The target was a phosphatase from Gammaproteobacteria, and the sequence shown may be a single domain of it.

Target sequence: MSKHYEKHAEEITAAFLELLDDEVAGQISQENRNELAMLIEASISTAVFDQLEHAADEVAALSSKLRHYAEHYDKASA

Starting minibinder: SNLTIKEVKERIKYNNELADKHGKPSLEAVKEAYEPGSMDNLINLVVIIALYILVKVDPNISDDDLYKIYLKLKKKSKEIKKDL

In silico complex, binder last:
Amino acid sequence: MSKHYEKHAEEITAAFLELLDDEVAGQISQENRNELAMLIEASISTAVFDQLEHAADEVAALSSKLRHYAEHYDKASA
Amino acid sequence: SNLTIKEVKERIKYNNELADKHGKPSLEAVKEAYEPGSMDNLINLVVIIALYILVKVDPNISDDDLYKIYLKLKKKSKEIKKDL
């Protein structure tokens, strides 16, 4: 997977910690912070894969529709 | 679109149940919680994962404070994700 998602995950993690009071942020361990960044990256990676698979399905459906139209266009022209 | 506070709490509970099923937060739990579709679904998932951690360290957080963080983090996450 792309390293670009690791940077985005780190930025979102930092933004989250910035929203918290210092006392609350201090209760979130480095292990929890690393885990959050990993889960965010995994979420982005999963969504990208799903969108690519969906786009591939759309291209396949369009290909089938065009082939069908070509077959029936020739018959209608006869 | 923005989740309601009820929906936020329901999704946090669901992610907690998935984490218990897998023994800890894990990639498998994230994949089971993911709702395919829109950019909004991705951003909501990301924010809910962060809120899951927040609720574990601050279990007495008020609904009002929790929802304010949801809205703010969602807004910031949208700004960061623009570069995807």

The structures and binding outcomes described here were all predicted by computation, and none was measured.

The first step, Pro25Lys, was predicted to be damaging. Binder Pro25 sat in a loop and rested against target Glu35 and Leu39, whereas the lysine variant could not be placed reliably on the target. A lysine might in principle pair with the glutamate, but the loss of proline's compact ring and its restraint on the loop probably mattered more. The starting design remained the incumbent.

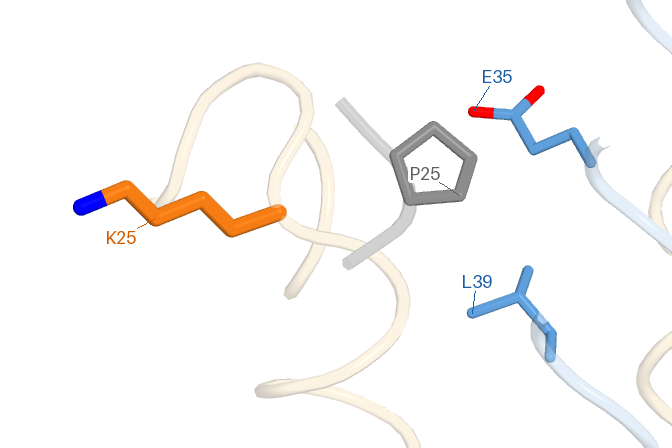
Pro25Lys laid onto the starting design's pose, with the old side chain in gray, the new one in orange and target Glu35 and Leu39 in blue. Dashes in these pictures mark polar contacts in a single prediction; some don't hold up in repeat predictions, and the text doesn't count them.

Leu73Ile, in the binder's fourth helix, was predicted to be severely damaging and was dropped. The leucine had lain against target Ala15, Phe16 and Leu19, a nonpolar patch on a helix, and with isoleucine no dependable complex emerged. The two side chains have the same size and similar hydrophobicity, so shape was the likely cause: isoleucine branches next to the backbone and may have fitted this patch poorly.

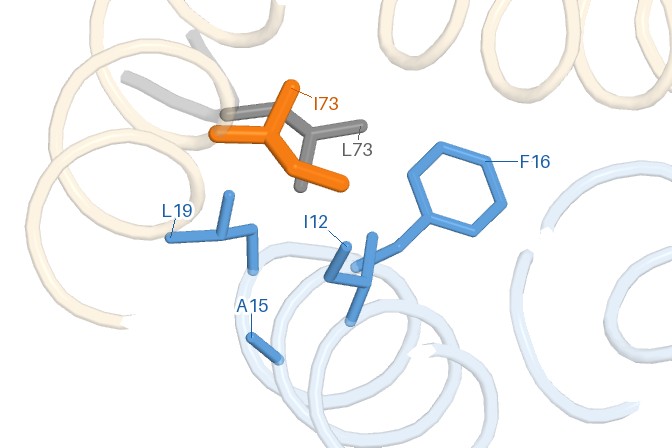
Leu73Ile, shown with target Ile12, Ala15, Phe16 and Leu19.

The prediction for Asp58Glu was also damaging, and the incumbent stayed. Binder Asp58, in a loop, only grazed target Val24, yet lengthening it by one methylene left the binding mode uncertain. So slight a contact did not explain the result.

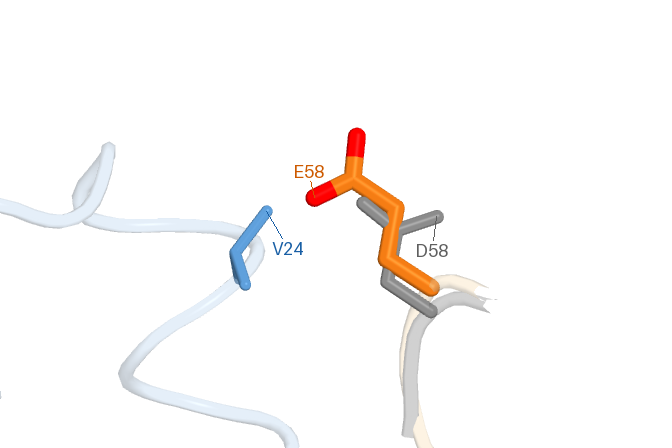
Asp58Glu beside target Val24.

Val57Ile, in the binder's third helix, was predicted to be damaging and was set aside. Valine had met target Gln27 and Ile28, while the isoleucine variant had no trustworthy placement. Both residues are nonpolar and branch at the same carbon, which suggested that the site had little room for an extra methyl group.

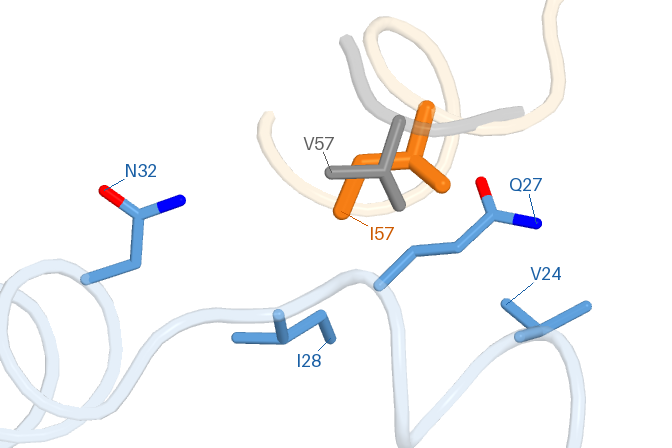
Val57Ile with target Val24, Gln27, Ile28 and Asn32.

On the same helix, Ala50Leu was predicted to do severe damage and was rejected. The methyl group of binder Ala50 had nestled against target Phe16 and Leu36. With leucine there, the complex could no longer be modelled with confidence. Alanine probably let the helix approach the target closely, and a bulkier side chain may have held the surfaces apart despite matching their nonpolar chemistry.

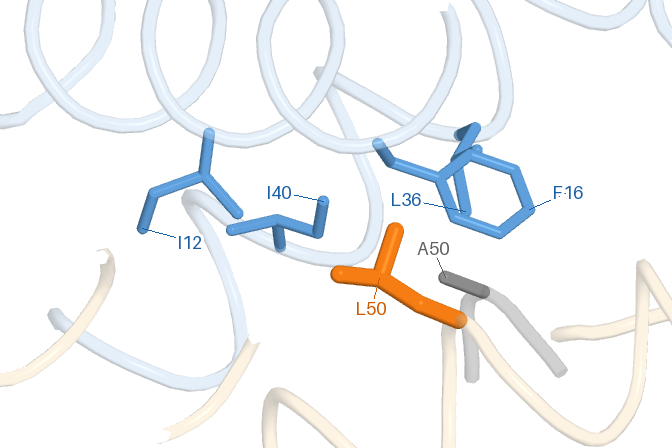
Ala50Leu among target Ile12, Phe16, Leu36 and Ile40.

Next came Lys72Ile in the fourth helix, a mutation predicted to be damaging. Binder Lys72 had leaned on target Leu19, presumably through the hydrocarbon part of its side chain, and the variant yielded no reliable contacts to compare. Lysine can cover a nonpolar neighbour while keeping its charge in water, an arrangement that the shorter, stiffer isoleucine may have been unable to replace. The lysine stayed.

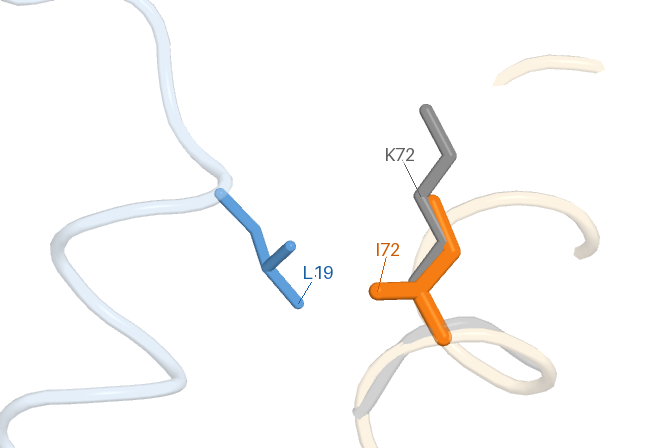
Lys72Ile next to target Leu19.

Leu42Val was predicted to be tolerated, with no clear gain or loss. From the third helix, binder Leu42 had reached target Ser43, Ile44 and Ala47. Valine kept only Ala47, and binder Leu45 also lost touch with target Ser43. This part of the interface apparently could spare some packing, but the mutation offered no advantage and was not carried forward.

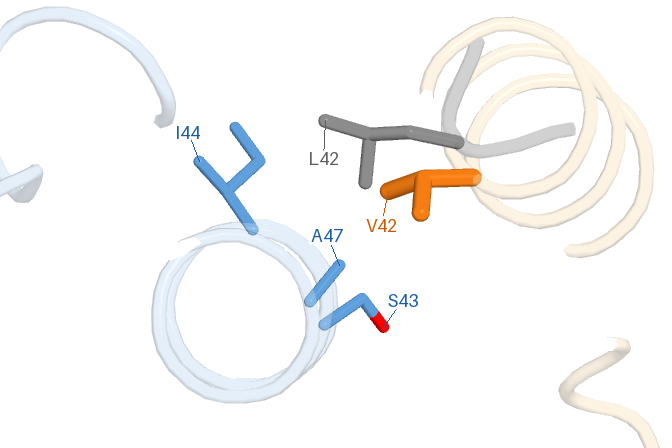
Leu42Val, shown with target Ser43, Ile44 and Ala47.

Asp83Asn, in the loop at the binder's C terminus, came out as damaging in the prediction and was discarded. The aspartate had made only glancing contact with target His8, and its neutral counterpart gave no convincing bound structure. The negative charge may have been useful, though the contacts alone did not account for the loss.

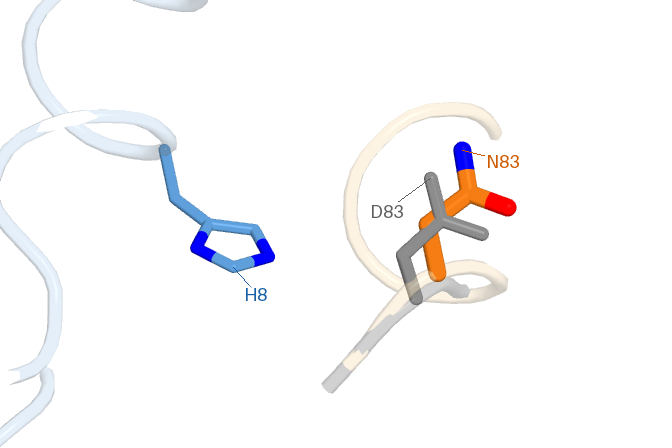
Asp83Asn beside target His8.

Leu73Ala was predicted to be damaging, so the starting design was still the incumbent. The mutation cut away most of the side chain that had covered target Ala15, Phe16 and Leu19, and the binder's placement became uncertain. Together with the larger loss from Leu73Ile, this suggested that the position needed both leucine's bulk and its shape, and that misplaced bulk could cost more than a gap.

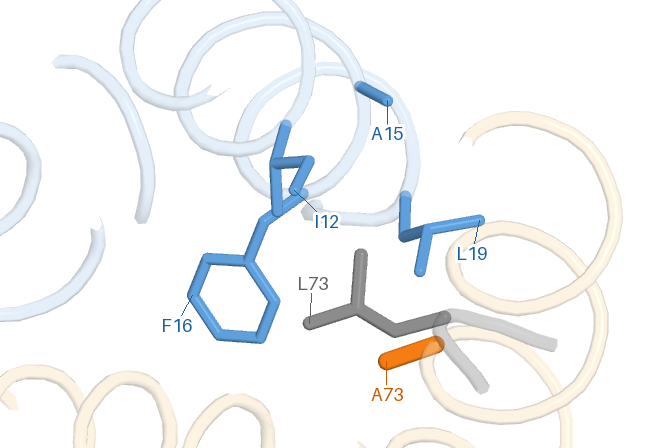
Leu73Ala with target Ile12, Ala15, Phe16 and Leu19.

Ile53Tyr, in the third helix, was predicted to be strongly advantageous and gave a new incumbent. Isoleucine had contacted target Ile28 and Leu36. Tyrosine gave up Ile28, kept Leu36, reached target Asn32 and Leu39, and formed a hydrogen bond to target Glu35. It probably suited this mixed surface because its ring could lie against the leucines while its hydroxyl met a polar partner. Elsewhere, the backbone of binder Gly37 gained a hydrogen bond to target Gln51, and binder Leu45 lost its contact with target Ser43.

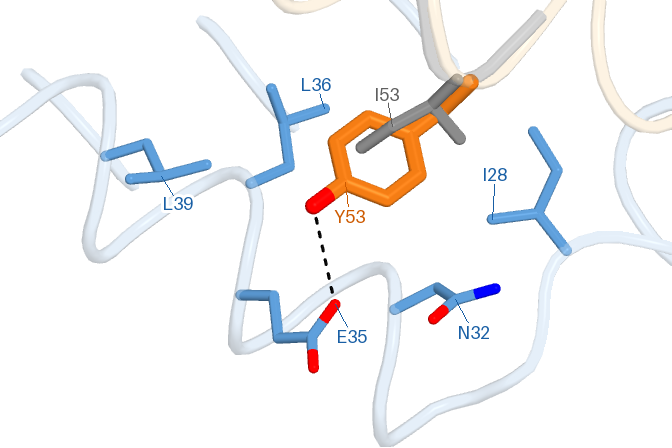
Ile53Tyr among target Ile28, Asn32, Glu35, Leu36 and Leu39.

Made on that incumbent, Ser77Leu was predicted to be neutral and was not kept. Serine and leucine both touched target Ile12 from the binder's fourth helix, so the larger residue found no new partner. Meanwhile binder Val46 lost target Ile12, binder Ile80 lost target His8, and the hydrogen bond from binder Gly37 to target Gln51 disappeared. Any benefit from the added nonpolar surface may have been offset by these shifts.

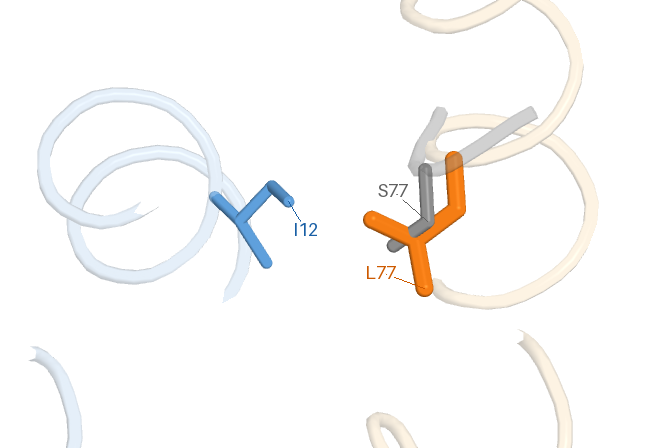
Ser77Leu next to target Ile12.

The step to Leu27Pro was predicted to be advantageous, and the mutation joined Ile53Tyr in the incumbent. Leucine, in the binder's second helix, had contacted target Ala42, and proline retained it while adding target Met38. Binder Pro25 and Tyr53 also gained packing against target Glu35. Proline often disrupts a helix but can fit near its beginning, and here its compact, rigid ring may have seated the segment closer to the target. The hydrogen bond between binder Gly37 and target Gln51 was lost, implying that it was dispensable.

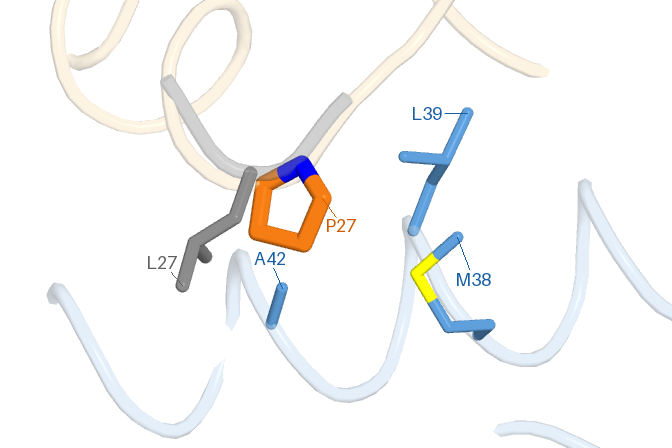
Leu27Pro, shown with target Met38, Leu39 and Ala42.

Leu54Val in the third helix was predicted to be damaging and left the incumbent in place. Leucine had spanned target Phe16 and Leu20, but valine reached only Leu20. The surrounding contacts rearranged: binder Val46 moved from target Ile12 to Phe16, binder Ile69 met target Leu20, binder Lys76 replaced Lys72 against target Leu19, and binder Leu73 lost target Ala15. These adjustments apparently could not make up for leucine's longer reach.

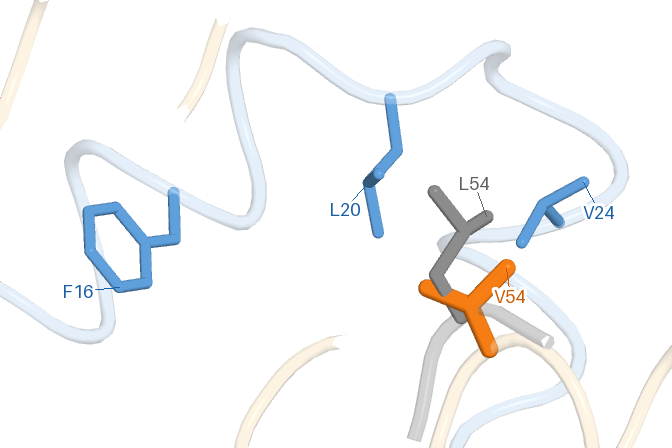
Leu54Val with target Phe16, Leu20 and Val24.

Ser77Val was tolerated in the prediction, making no appreciable difference, and was not adopted. In this incumbent, binder Ser77 only brushed target Ile12, and valine made fuller contact with it. As with leucine at the same position, extra hydrocarbon against that residue alone seemed to add little.

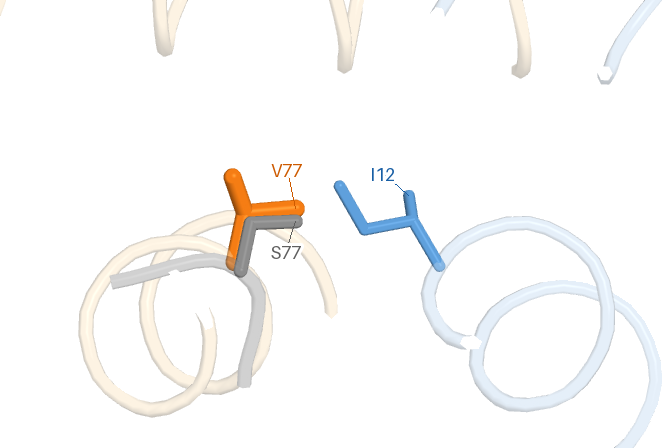
Ser77Val beside target Ile12.

Lys81Leu, further along the fourth helix, was predicted to be advantageous and was taken into the incumbent. The lysine had no persistent contact with the target, whereas leucine settled against target His8, Ile12 and Ile44. Binder Leu84 gave up target His8 in exchange. The gain plausibly came from a nonpolar side chain bridging two helical stretches of the target, which neither substitution at binder position 77 had done.

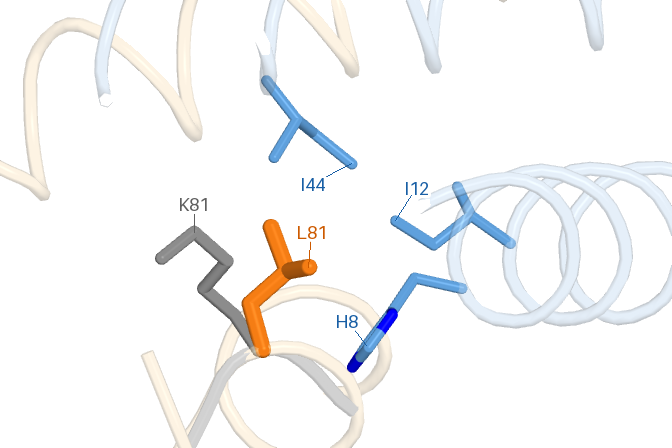
Lys81Leu among target His8, Ile12 and Ile44.

For Lys24Arg, the predicted effect was neutral, and the incumbent was retained. Neither side chain engaged the target consistently from this binder loop. The mutation preserved the positive charge and made no lasting salt bridge, in keeping with the unchanged outcome.

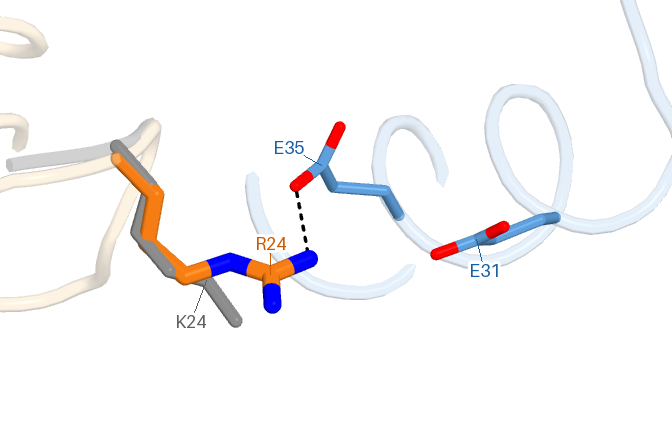
Lys24Arg, shown with target Glu31 and Glu35.

Ile49Leu was predicted to be tolerated but brought no improvement, so isoleucine stayed. Both isomers rested on target Leu39 from the binder's third helix. In contrast to binder position 73, this site seemed indifferent to where the side chain branched.

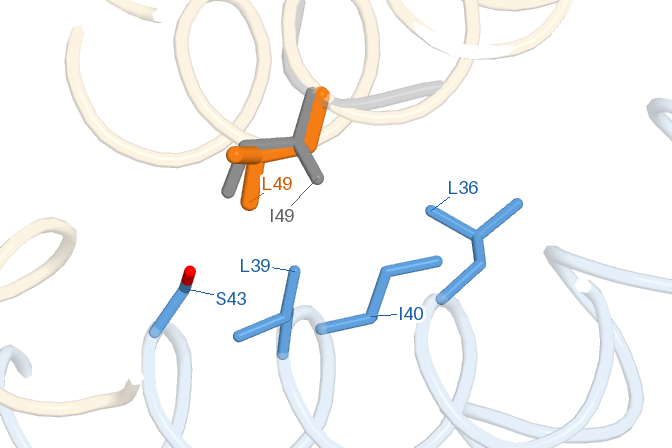
Ile49Leu with target Leu36, Leu39, Ile40 and Ser43.

The best design overall carried Leu27Pro + Ile53Tyr + Lys81Leu. It was predicted to be far better than the starting design, and its interface was modelled with confidence.

Final minibinder: SNLTIKEVKERIKYNNELADKHGKPSPEAVKEAYEPGSMDNLINLVVIIALYYLVKVDPNISDDDLYKIYLKLKKKSKEILKDL

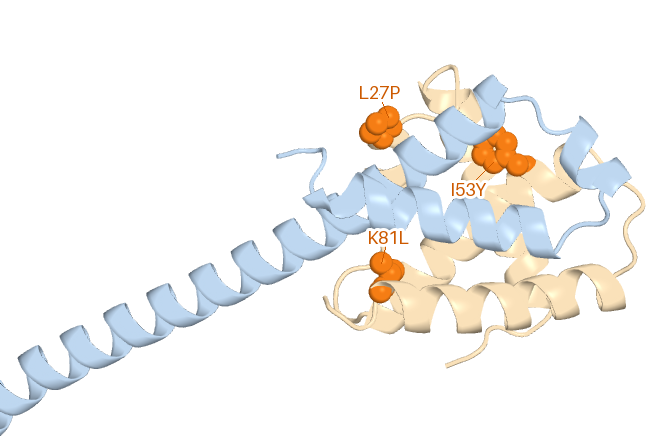
The whole final complex, with the target in pale blue, the binder in pale orange and the side chains of Leu27Pro + Ile53Tyr + Lys81Leu as orange spheres.

The predictions favored a binder that covered the target's largely nonpolar helical surface with closely fitted side chains. The least forgiving region surrounded target Phe16, Leu19, Leu20 and Leu36. There the preferred binder residues were a small alanine at position 50 and leucines at 54 and 73, flanked by Val57 and Lys72. Binder Val30, Tyr34, Val46 and Ile80 extended the modelled interface, although their importance was not tested by mutation.

The largest predicted gain came from tyrosine at binder position 53, which combined packing against target Leu36 and Leu39 with a hydrogen bond to target Glu35. The predictions also favored proline at binder position 27, against target Met38 and Ala42, and leucine at 81, against target His8, Ile12 and Ile44. Other binder sites allowed some freedom without benefit: arginine at 24, valine at 42, leucine at 49, and valine or leucine at 77.

The changes to avoid, according to the predictions, were enlarging binder Ala50 or Val57, shortening Leu54 or Leu73, and moving the branch point of Leu73. Pro25Lys and Lys72Ile were disfavored too, as were the conservative loop mutations Asp58Glu and Asp83Asn. Added hydrophobicity was not enough by itself: each favored side chain reached target residues that its predecessor had missed, while leaving the close fit around target Phe16 intact.